The target was a tail protein from a viral metagenome.

Target sequence: MRAQITHRMEKVGPETVAILDDVTSGTFTFRKSGWLRAIEWESSNYASAATFTIAIADADGFTLYTSGALAHDSSGYIADVNRIIVDEEHTVTVTTGDPGVGGASINVTLLMER

Starting antibody Fv, with its heavy chain (HC) and light chain (LC) each numbered sequentially: VH: EVQLQESGPSLVKPSQTLSLTCSVTGDRFSDIALSWIRKFPGNKLEYMGYITYSGEAYYHPSLKSRISITRDTSKNQHYLQLSSVTTEDTATYYCANTAGDYWGEGTLVTVSA VL: DIVLTQSPATLSVTPGDSVSLSCRASQSVKNKLHWYQQKSHESPRLLIKYATELQSGIPSRFSGSGSGTDFTLSINSVETEDFGMYFCQQTKSKQLTFGGGTKLEIK

In silico complex, binder last:
């Protein structure tokens, strides 16, 4: 008997990361193996001028991916991330610095190929 | 582009509750962190309070006993209620995002018998 | 409660003059000090955020300086559209406050 192999894109999220005034980052975790191909993101208009980053680390804290600077009050699609994600807990960290009055809200969706 | 518009009565009697609505349009993000500010006769500004993206409200201490800032995210509206008004509450009322880069046009509210 | 004291209360100038407006805080606000302009019959407009950061769309003749308790808004070569009220605002505490304002008027 032969197992059928298929390739498909799956989403992790969207996950909303809330970052309060006087806090510099927020996180969520996921556990799904495969290829991370892309990241969708959307940011609220937070008060500070700081850009933000999205980073992904494995269970040992090793950073697999860090975005460049992303603009707040915007949305985007990061193509060609192309990182291998093994079957363990991973942490996504969104870092804004202090977002200022009202805080920040960042939605993150990971696009995985299995 | 985000647009903010205040609405509500222009005349309120003393001891009544002032109720204003801020309608938000053009925002890609359904929630907005929003502030209420008023300008008194004599060109003095008072920051009344704000509501965060997570829904937590913070108020100026002098108003804390009679102010309420709430929102309805399904209607993209924010609300200001100020109870037990007096003539000292006569002002132009503004809504603005907490970043301070989008402001409504303001609405003059007169408190008079 | 952080009190912001602006000076002078009124500044009369002719177009082309360069001016400086002062804002002093009763305690340190670090860099969490912002500047607004309000012209007659208009809503406030953010000019400078975080003491020195020029807001997008604001002419480069505006600049901010200072930290802690002493802050300055500078206008290099005032233009006729610059007349109006100028307010500083602090966001260091959750009880946000504005200064009393400086009126910039034509001499």
């Amino acid at each position: 008997m032969r197992a059928q192999i298929t390739h498909r894109m799956e989403k992790v999220g969207p996950e909303t990361v809330a970052i309060l005034d006087d806090v510099t980052s927020g996180t969520f975790t996921f556990r799904k193996s495969g290829w991370l191909r892309a990241i969708e993101w959307e940011s609220s208009n937070y008060a500070s001028a700081a850009t933000f980053t999205i980073a992904i680390a494995d269970a040992d804290g090793f950073t697999l991916y860090t975005s460049g600077a992303l603009a707040h009050d915007s949305s985007g699609y990061i193509a060609d991330v192309n990182r291998i994600i093994v079957d363990e807990e991973h942490t996504v960290t969104v870092t804004t610095g202090d977002p200022g009055v009202g805080g920040a809200s960042i939605n993150v969706t990971l696009l995985m190929e299995r | 582009e985000v647009q903010l518009q205040e609405s509500g009565p222009s005349l309120v009697k003393p001891s009544q509750t002032l109720s204003l609505t801020c309608s938000v349009t053009g925002d890609r993000f359904s929630d907005i962190a929003l502030s209420w500010i008023r300008k008194f006769p004599g060109n003095k500004l008072e920051y009344m309070g704000y509501i965060t993206y997570s829904g937590e409200a913070y108020y100026h201490p002098s108003l804390k006993s009679r102010i309420s800032i709430t929102r309805d995210t399904s209607k993209n509206q924010h609300y200001l209620q100020l109870s037990s008004v007096t003539t000292e509450d006569t002002a132009t009322y503004y809504c603005a995002n907490t970043a301070g880069d989008y402001w409504g046009e303001g609405t003059l509210v007169t408190v008079s018998a | 409660d952080i009190v912001l004291t602006q000076s002078p209360a009124t500044l009369s100038v002719t177009p082309g003059d360069s001016v400086s407006l002062s804002c002093r805080a009763s305690q340190s606000v670090k860099n969490k000090l912002h500047w607004y302009q309000q012209k007659s019959h208009e809503s406030p407009r953010l000019l400078i955020k975080y003491a020195t950061e020029l807001q997008s769309g604001i002419p480069s003749r505006f600049s901010g300086s200072g930290s802690g308790t002493d802050f300055t808004l500078s206008i290099n070569s005032v233009e006729t559209e610059d007349f109006g009220m100028y307010f500083c605002q602090q966001t260091k505490s959750k009880q946000l406050t504005f200064g009393g304002g400086t009126k910039l008027e034509i001499k």

All structures and effects on binding were computed, and none was measured in an experiment.

The first step was HC F29→L + HC N97→Y. HC F29, in CDR-H1, lay across the target's E42, S44, S105 and N107, while HC N97 in CDR-H3 grazed target N45. With these replacements, predicted binding appeared greatly diminished, so the starting design remained the running best. No reliable pose emerged. A smaller leucine or a bulkier tyrosine could each have spoiled the fit.

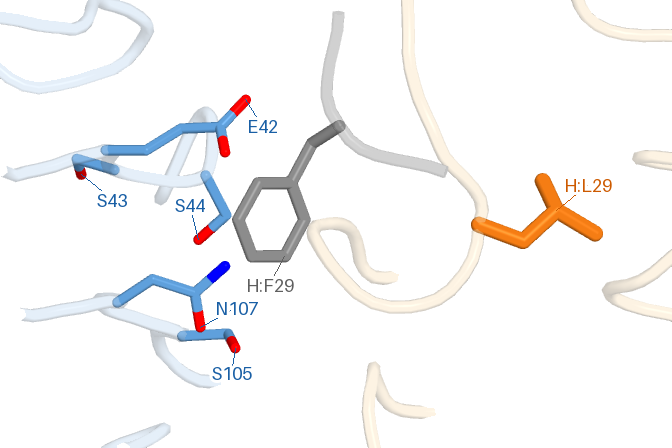
HC F29→L is laid onto the earlier pose, with the old side chain gray, the new one orange and target E42, S43, S44, S105 and N107 blue. Here and below, any dashes link polar atoms that lie close in one sampled model; the description keeps to bonds found in a majority of the models.

Next came HC T52→D + LC N31→T. HC T52 in CDR-H2 rested on target G102, and LC N31 in CDR-L1 had no lasting contact. The pair made the binder a better predicted partner for the target and was carried into the running best. HC D52 still met G102, and LC T31 stayed out of contact. Elsewhere, HC S54 reached target L20 and the framework residue LC K49 hydrogen-bonded to the backbone of target A47. A subtle settling of the interface may explain the gain, though neither replacement was tested alone.

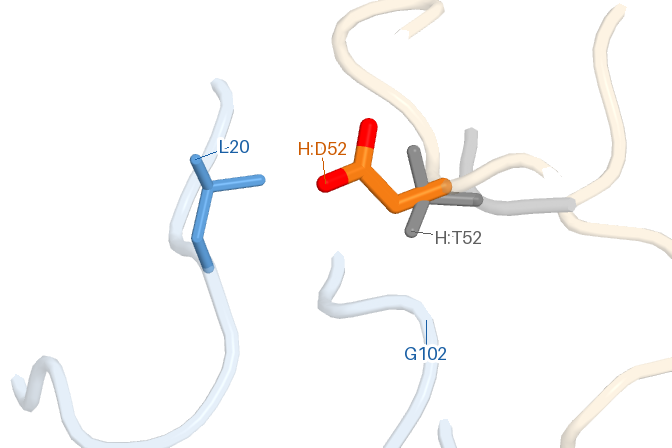
HC T52→D is shown with target L20 and G102.

The third step was HC F29→Y + LC Y50→I. The HC F29 patch now included target S43, and LC Y50 in CDR-L2 leaned on target S48. The pair was predicted to be highly detrimental and was dropped. HC Y29 hydrogen-bonded to the target backbone at S43 and S44 but let go of S105 and N107. LC I50 made no stable contact, and LC K49 lost its bond to target A47. The new hydrogen bonds apparently could not make up for these losses.

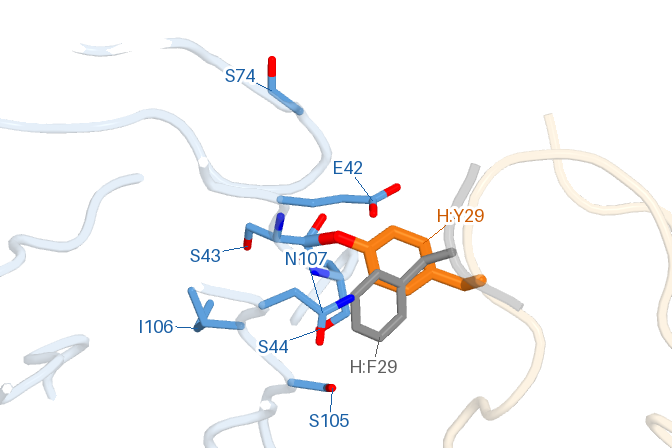
HC F29→Y appears among target residues including E42, S43, S44, S105 and N107.

HC S54→F + LC T91→M altered a CDR-H2 serine touching target L20 and a CDR-L3 threonine touching target V101. Bearing both, the binder was expected to bind less strongly than the running best. It took a different pose, with HC F54 on target T63 and LC M91 on target F62. The larger hydrophobic side chains may have fitted poorly at the original site.

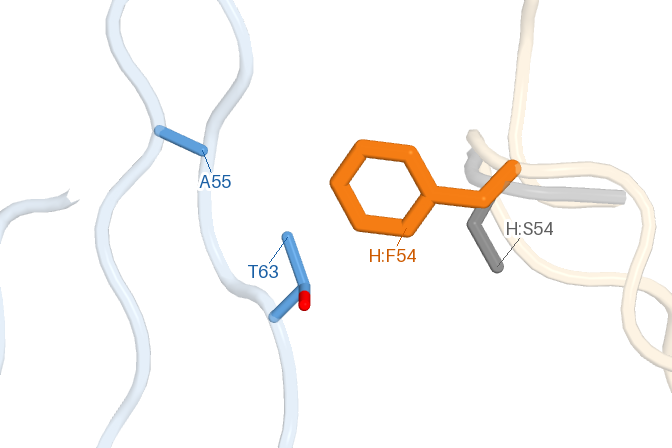
HC S54→F is shown near target A55 and T63, with the old binder laid onto the new pose.

The fifth step, HC F29→S + HC D52→Y, replaced the ring on the target's E42 patch and the aspartate on target G102. Compared with the running best, it was predicted to reduce affinity sharply. The binder could not be placed with confidence. Serine offers little of phenylalanine's packing surface, a plausible cause, though the tyrosine may have contributed too.

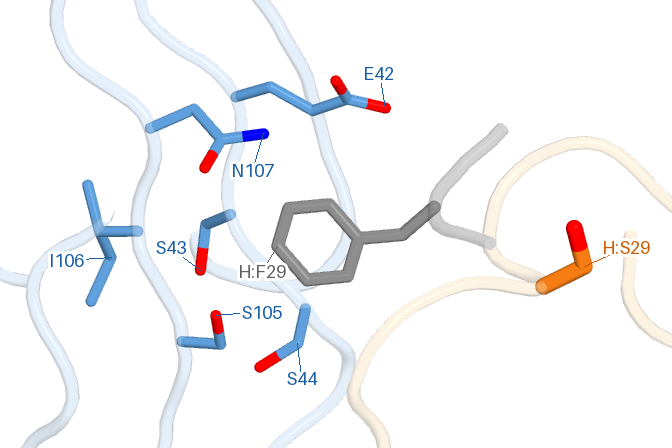
HC F29→S is laid onto the earlier pose beside target E42 to S44 and S105 to N107.

HC D52→Y + HC N97→D followed, changing the residues that rested on target G102 and brushed target N45. In their presence, modelled binding appeared much weaker than the running best's. HC Y52 hydrogen-bonded to target D21, and HC D97 to target N45. However, HC Y53 and HC T98 lost their bonds to the target backbone at G102 and V101, and HC S54 left target L20. Those backbone bonds were probably worth more than the new ones.

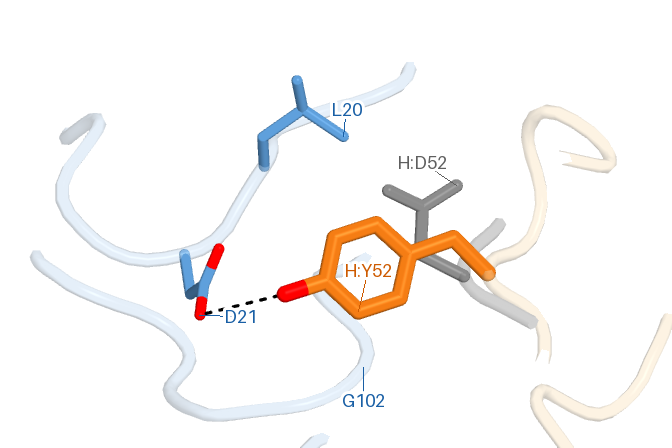
HC D52→Y is shown with target L20, D21 and G102.

The seventh step was HC S54→D + LC T91→Y, at the contacts with target L20 and V101. It made the binder a far worse predicted partner than the running best, and no dependable pose was found. A charge beside leucine or a large ring crowding valine might have been responsible.

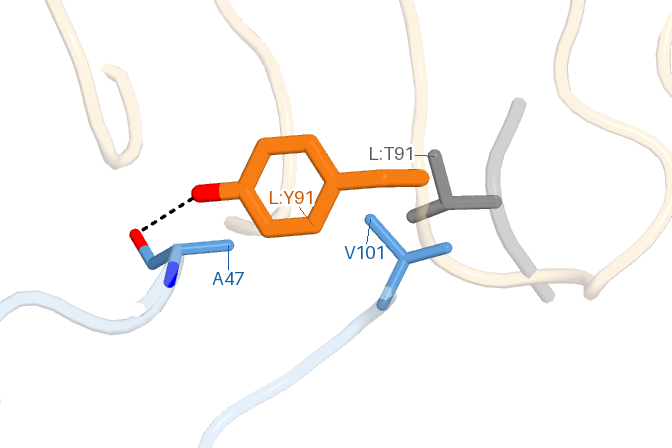
LC T91→Y is shown with target A47 and V101.

Then came HC Y102→F + LC Y50→G. HC Y102 in CDR-H3 skimmed target N45 and D73, while LC Y50 lay against target S48. Applied to the running best, the pair was predicted to be very harmful to binding. HC F102 still skimmed N45, but LC G50 had no side chain to offer. HC A99 shifted from target A47 to N45, LC K32 lost its salt bridge to target D22, and HC D101 came near the like-charged target D73. Removing the light-chain ring may have unsettled this side of the interface.

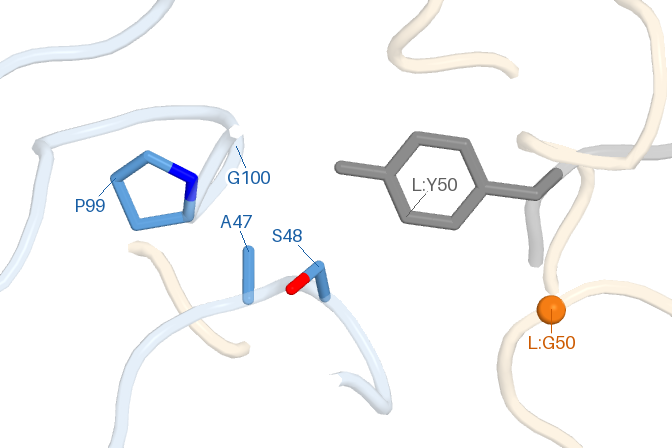
LC Y50→G is shown with target A47, S48, P99 and G100.

The ninth step was HC F29→Q + HC T98→Y. HC F29 covered the target's E42 patch, while HC T98 in CDR-H3 nestled against target V101 and G102 and hydrogen-bonded to the V101 backbone. With both replaced, the binder was expected to bind far less strongly than the running best. No convincing pose resulted. Flexible, polar glutamine likely stood in poorly for a flat ring, and tyrosine may have been too large for the threonine's place.

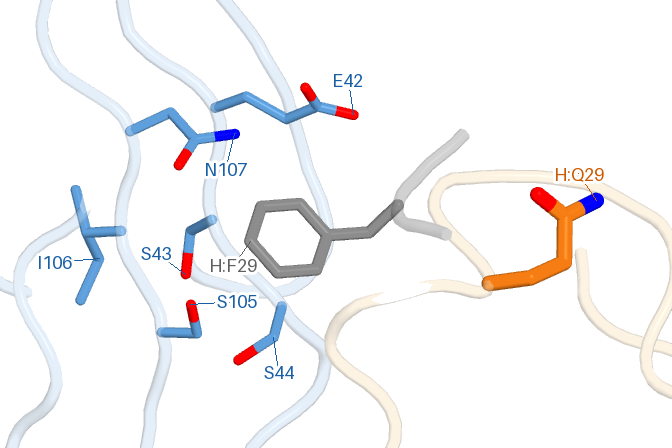
HC F29→Q is laid onto the earlier pose beside target E42 to S44 and S105 to N107.

LC T91→D + LC L96→P changed two CDR-L3 residues that both touched target V101. Compared with the running best, the pair was predicted to enhance affinity, and both replacements were carried forward. LC D91 stayed against V101, while LC P96 made no lasting contact. HC R28 now pressed against target E42 and LC Y50 against target A47, although HC Y53 lost a hydrogen bond to target S44. Proline restricts the backbone and may have reshaped the loop, but its effect could not be separated from the aspartate's.

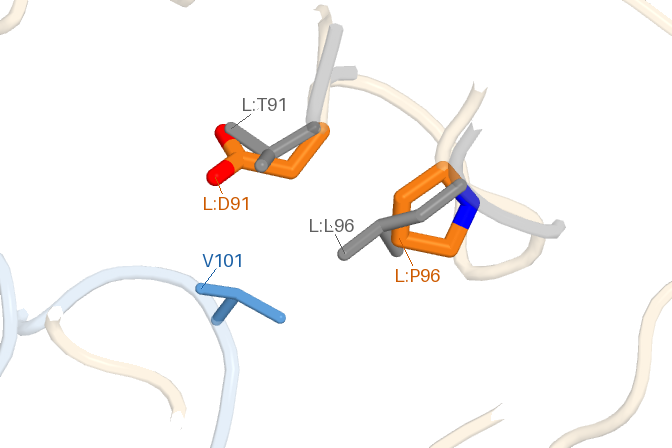
LC T91→D + LC L96→P is shown with target V101.

The eleventh step, HC F29→V + LC D91→N, revisited the contacts with the target's E42 patch and V101. With these replacements, computed binding appeared greatly diminished relative to the new running best, and the pose was uncertain. Short, branched valine probably could not span the patch, and the effect of neutralizing the aspartate remained unclear.

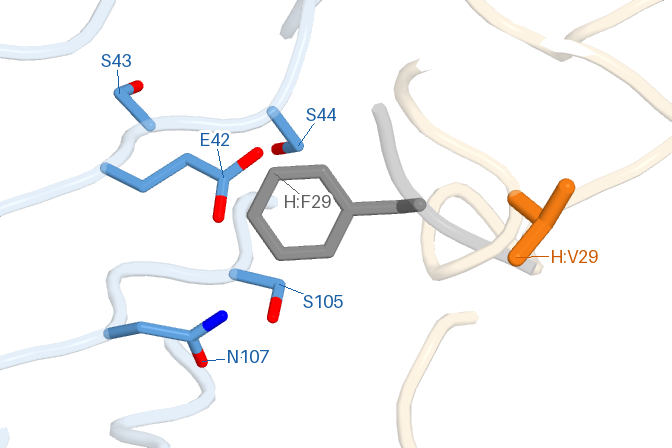
HC F29→V is shown with target E42, S43, S44, S105 and N107.

HC F29→S + HC D101→Q replaced the same ring along with a CDR-H3 aspartate that hydrogen-bonded to target N45. This made predicted binding far worse than the running best's. HC Q101 kept the bond, and HC A99, HC Y102 and LC K49 added packing at target N45 or A47, but HC S29 lost its hold on the target. The missing ring was the likelier cause.

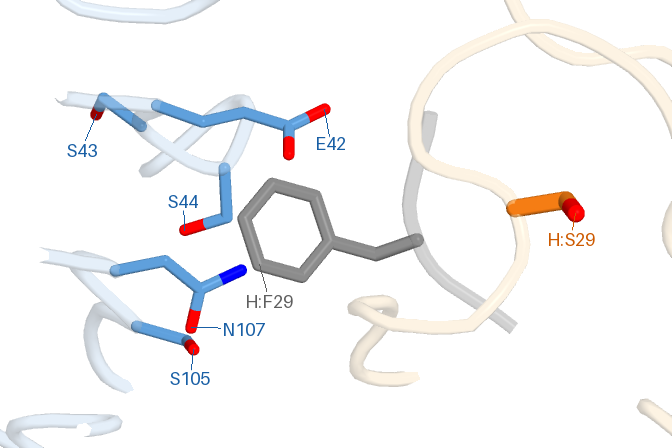
HC F29→S is shown with target E42, S43, S44, S105 and N107.

The thirteenth step was HC F29→I + HC Y102→W, at the ring on the target's E42 patch and the tyrosine grazing target N45. It was predicted to be detrimental and was not kept. HC W102 settled against N45, but HC I29 reached only target E42 and S44, and HC R28 left target S74. Hydrophobicity alone seemed no substitute for phenylalanine's breadth.

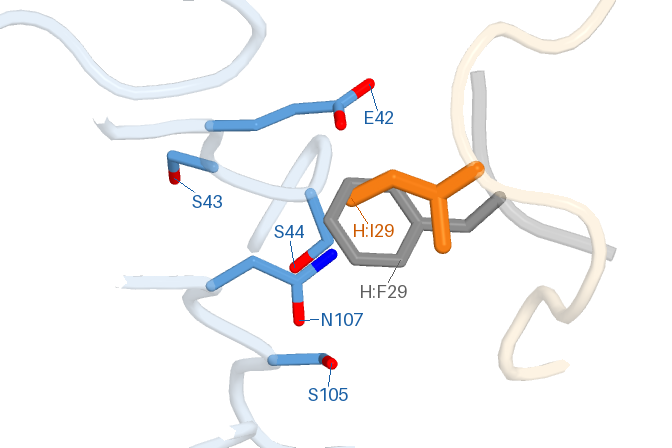
HC F29→I is shown with target E42, S43, S44, S105 and N107.

Next was HC L34→V + HC Y53→F. HC L34 in CDR-H1 had no regular target contact. HC Y53 in CDR-H2 lay along target S44, G103, A104 and S105 and shared a backbone hydrogen bond with target G102. Bearing the pair, the binder was expected to bind less strongly than the running best. HC F53 kept those contacts and added packing on G102, so its own contacts did not explain the decline. HC R28, however, lost target D73 and S74, perhaps because the smaller valine altered the support for CDR-H1.

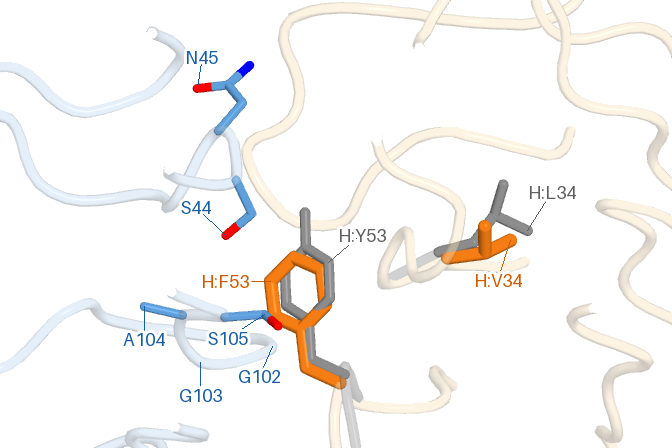
HC L34→V + HC Y53→F is shown with target S44, N45 and G102 to S105.

HC F29→M + LC Y50→T exchanged the rings lying on the target's E42 patch and on its A47 and S48. Compared with the running best, this was predicted to reduce affinity greatly. HC M29 touched only target E42 and S105, and LC T50 only target S48. HC A99 and LC K49 also lost target A47. Thinner packing at both sites likely outweighed new contacts from HC R28 and HC Y53.

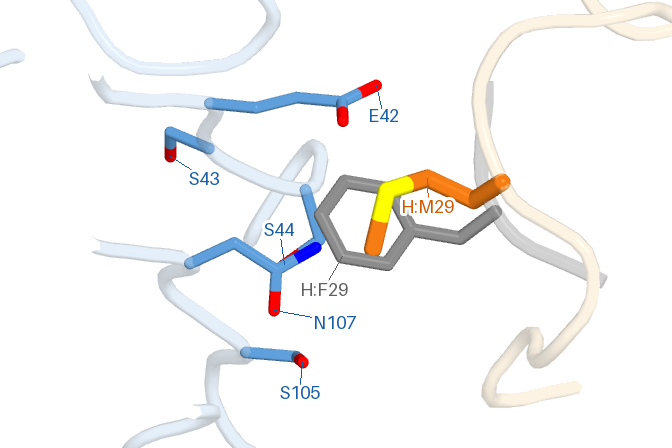
HC F29→M is shown with target E42, S43, S44, S105 and N107.

The best design overall carried HC T52→D + LC N31→T + LC T91→D + LC L96→P. It had a confidently modelled interface and was predicted to bind far better than the starting antibody.

Final sequence: VH: EVQLQESGPSLVKPSQTLSLTCSVTGDRFSDIALSWIRKFPGNKLEYMGYIDYSGEAYYHPSLKSRISITRDTSKNQHYLQLSSVTTEDTATYYCANTAGDYWGEGTLVTVSA VL: DIVLTQSPATLSVTPGDSVSLSCRASQSVKTKLHWYQQKSHESPRLLIKYATELQSGIPSRFSGSGSGTDFTLSINSVETEDFGMYFCQQDKSKQPTFGGGTKLEIK

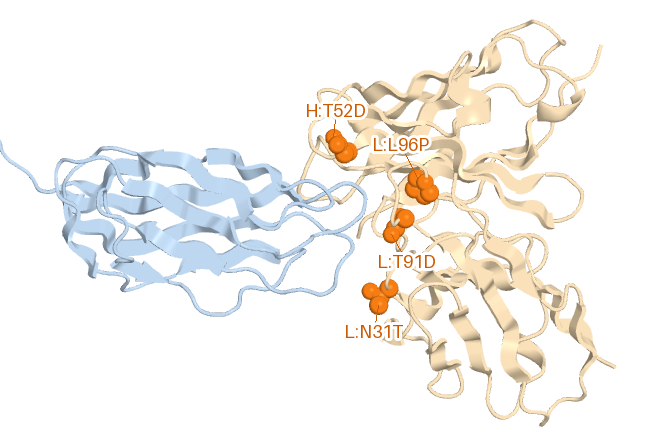
The whole final complex shows the target in pale blue and the binder in pale orange, with the side chains that differ from the start as orange spheres.

For this target, the predictions favored broad aromatic side chains on surfaces rich in small residues: HC F29 across target E42 to S44, S105 and N107, HC Y53 along target G103 to S105, and LC Y50 on target A47 and S48. Every step that replaced one of these fared worse, though always alongside a second replacement. Around target V101 and G102, they favored compact residues at HC D52, HC S54, HC T98 and LC D91, with packing from HC A33 and HC Y50 and with the bonds from HC Y53 and HC T98 to the target backbone intact.

Polar contacts completed the favored interface: LC K32 with the target's acidic D21, D22 and D98, HC D101 with target N45, and HC R28 and LC K49 with the target backbone. The predictions argued against adding bulk around the target's V101 loop, and against trading ring packing or those backbone bonds for new hydrogen bonds elsewhere.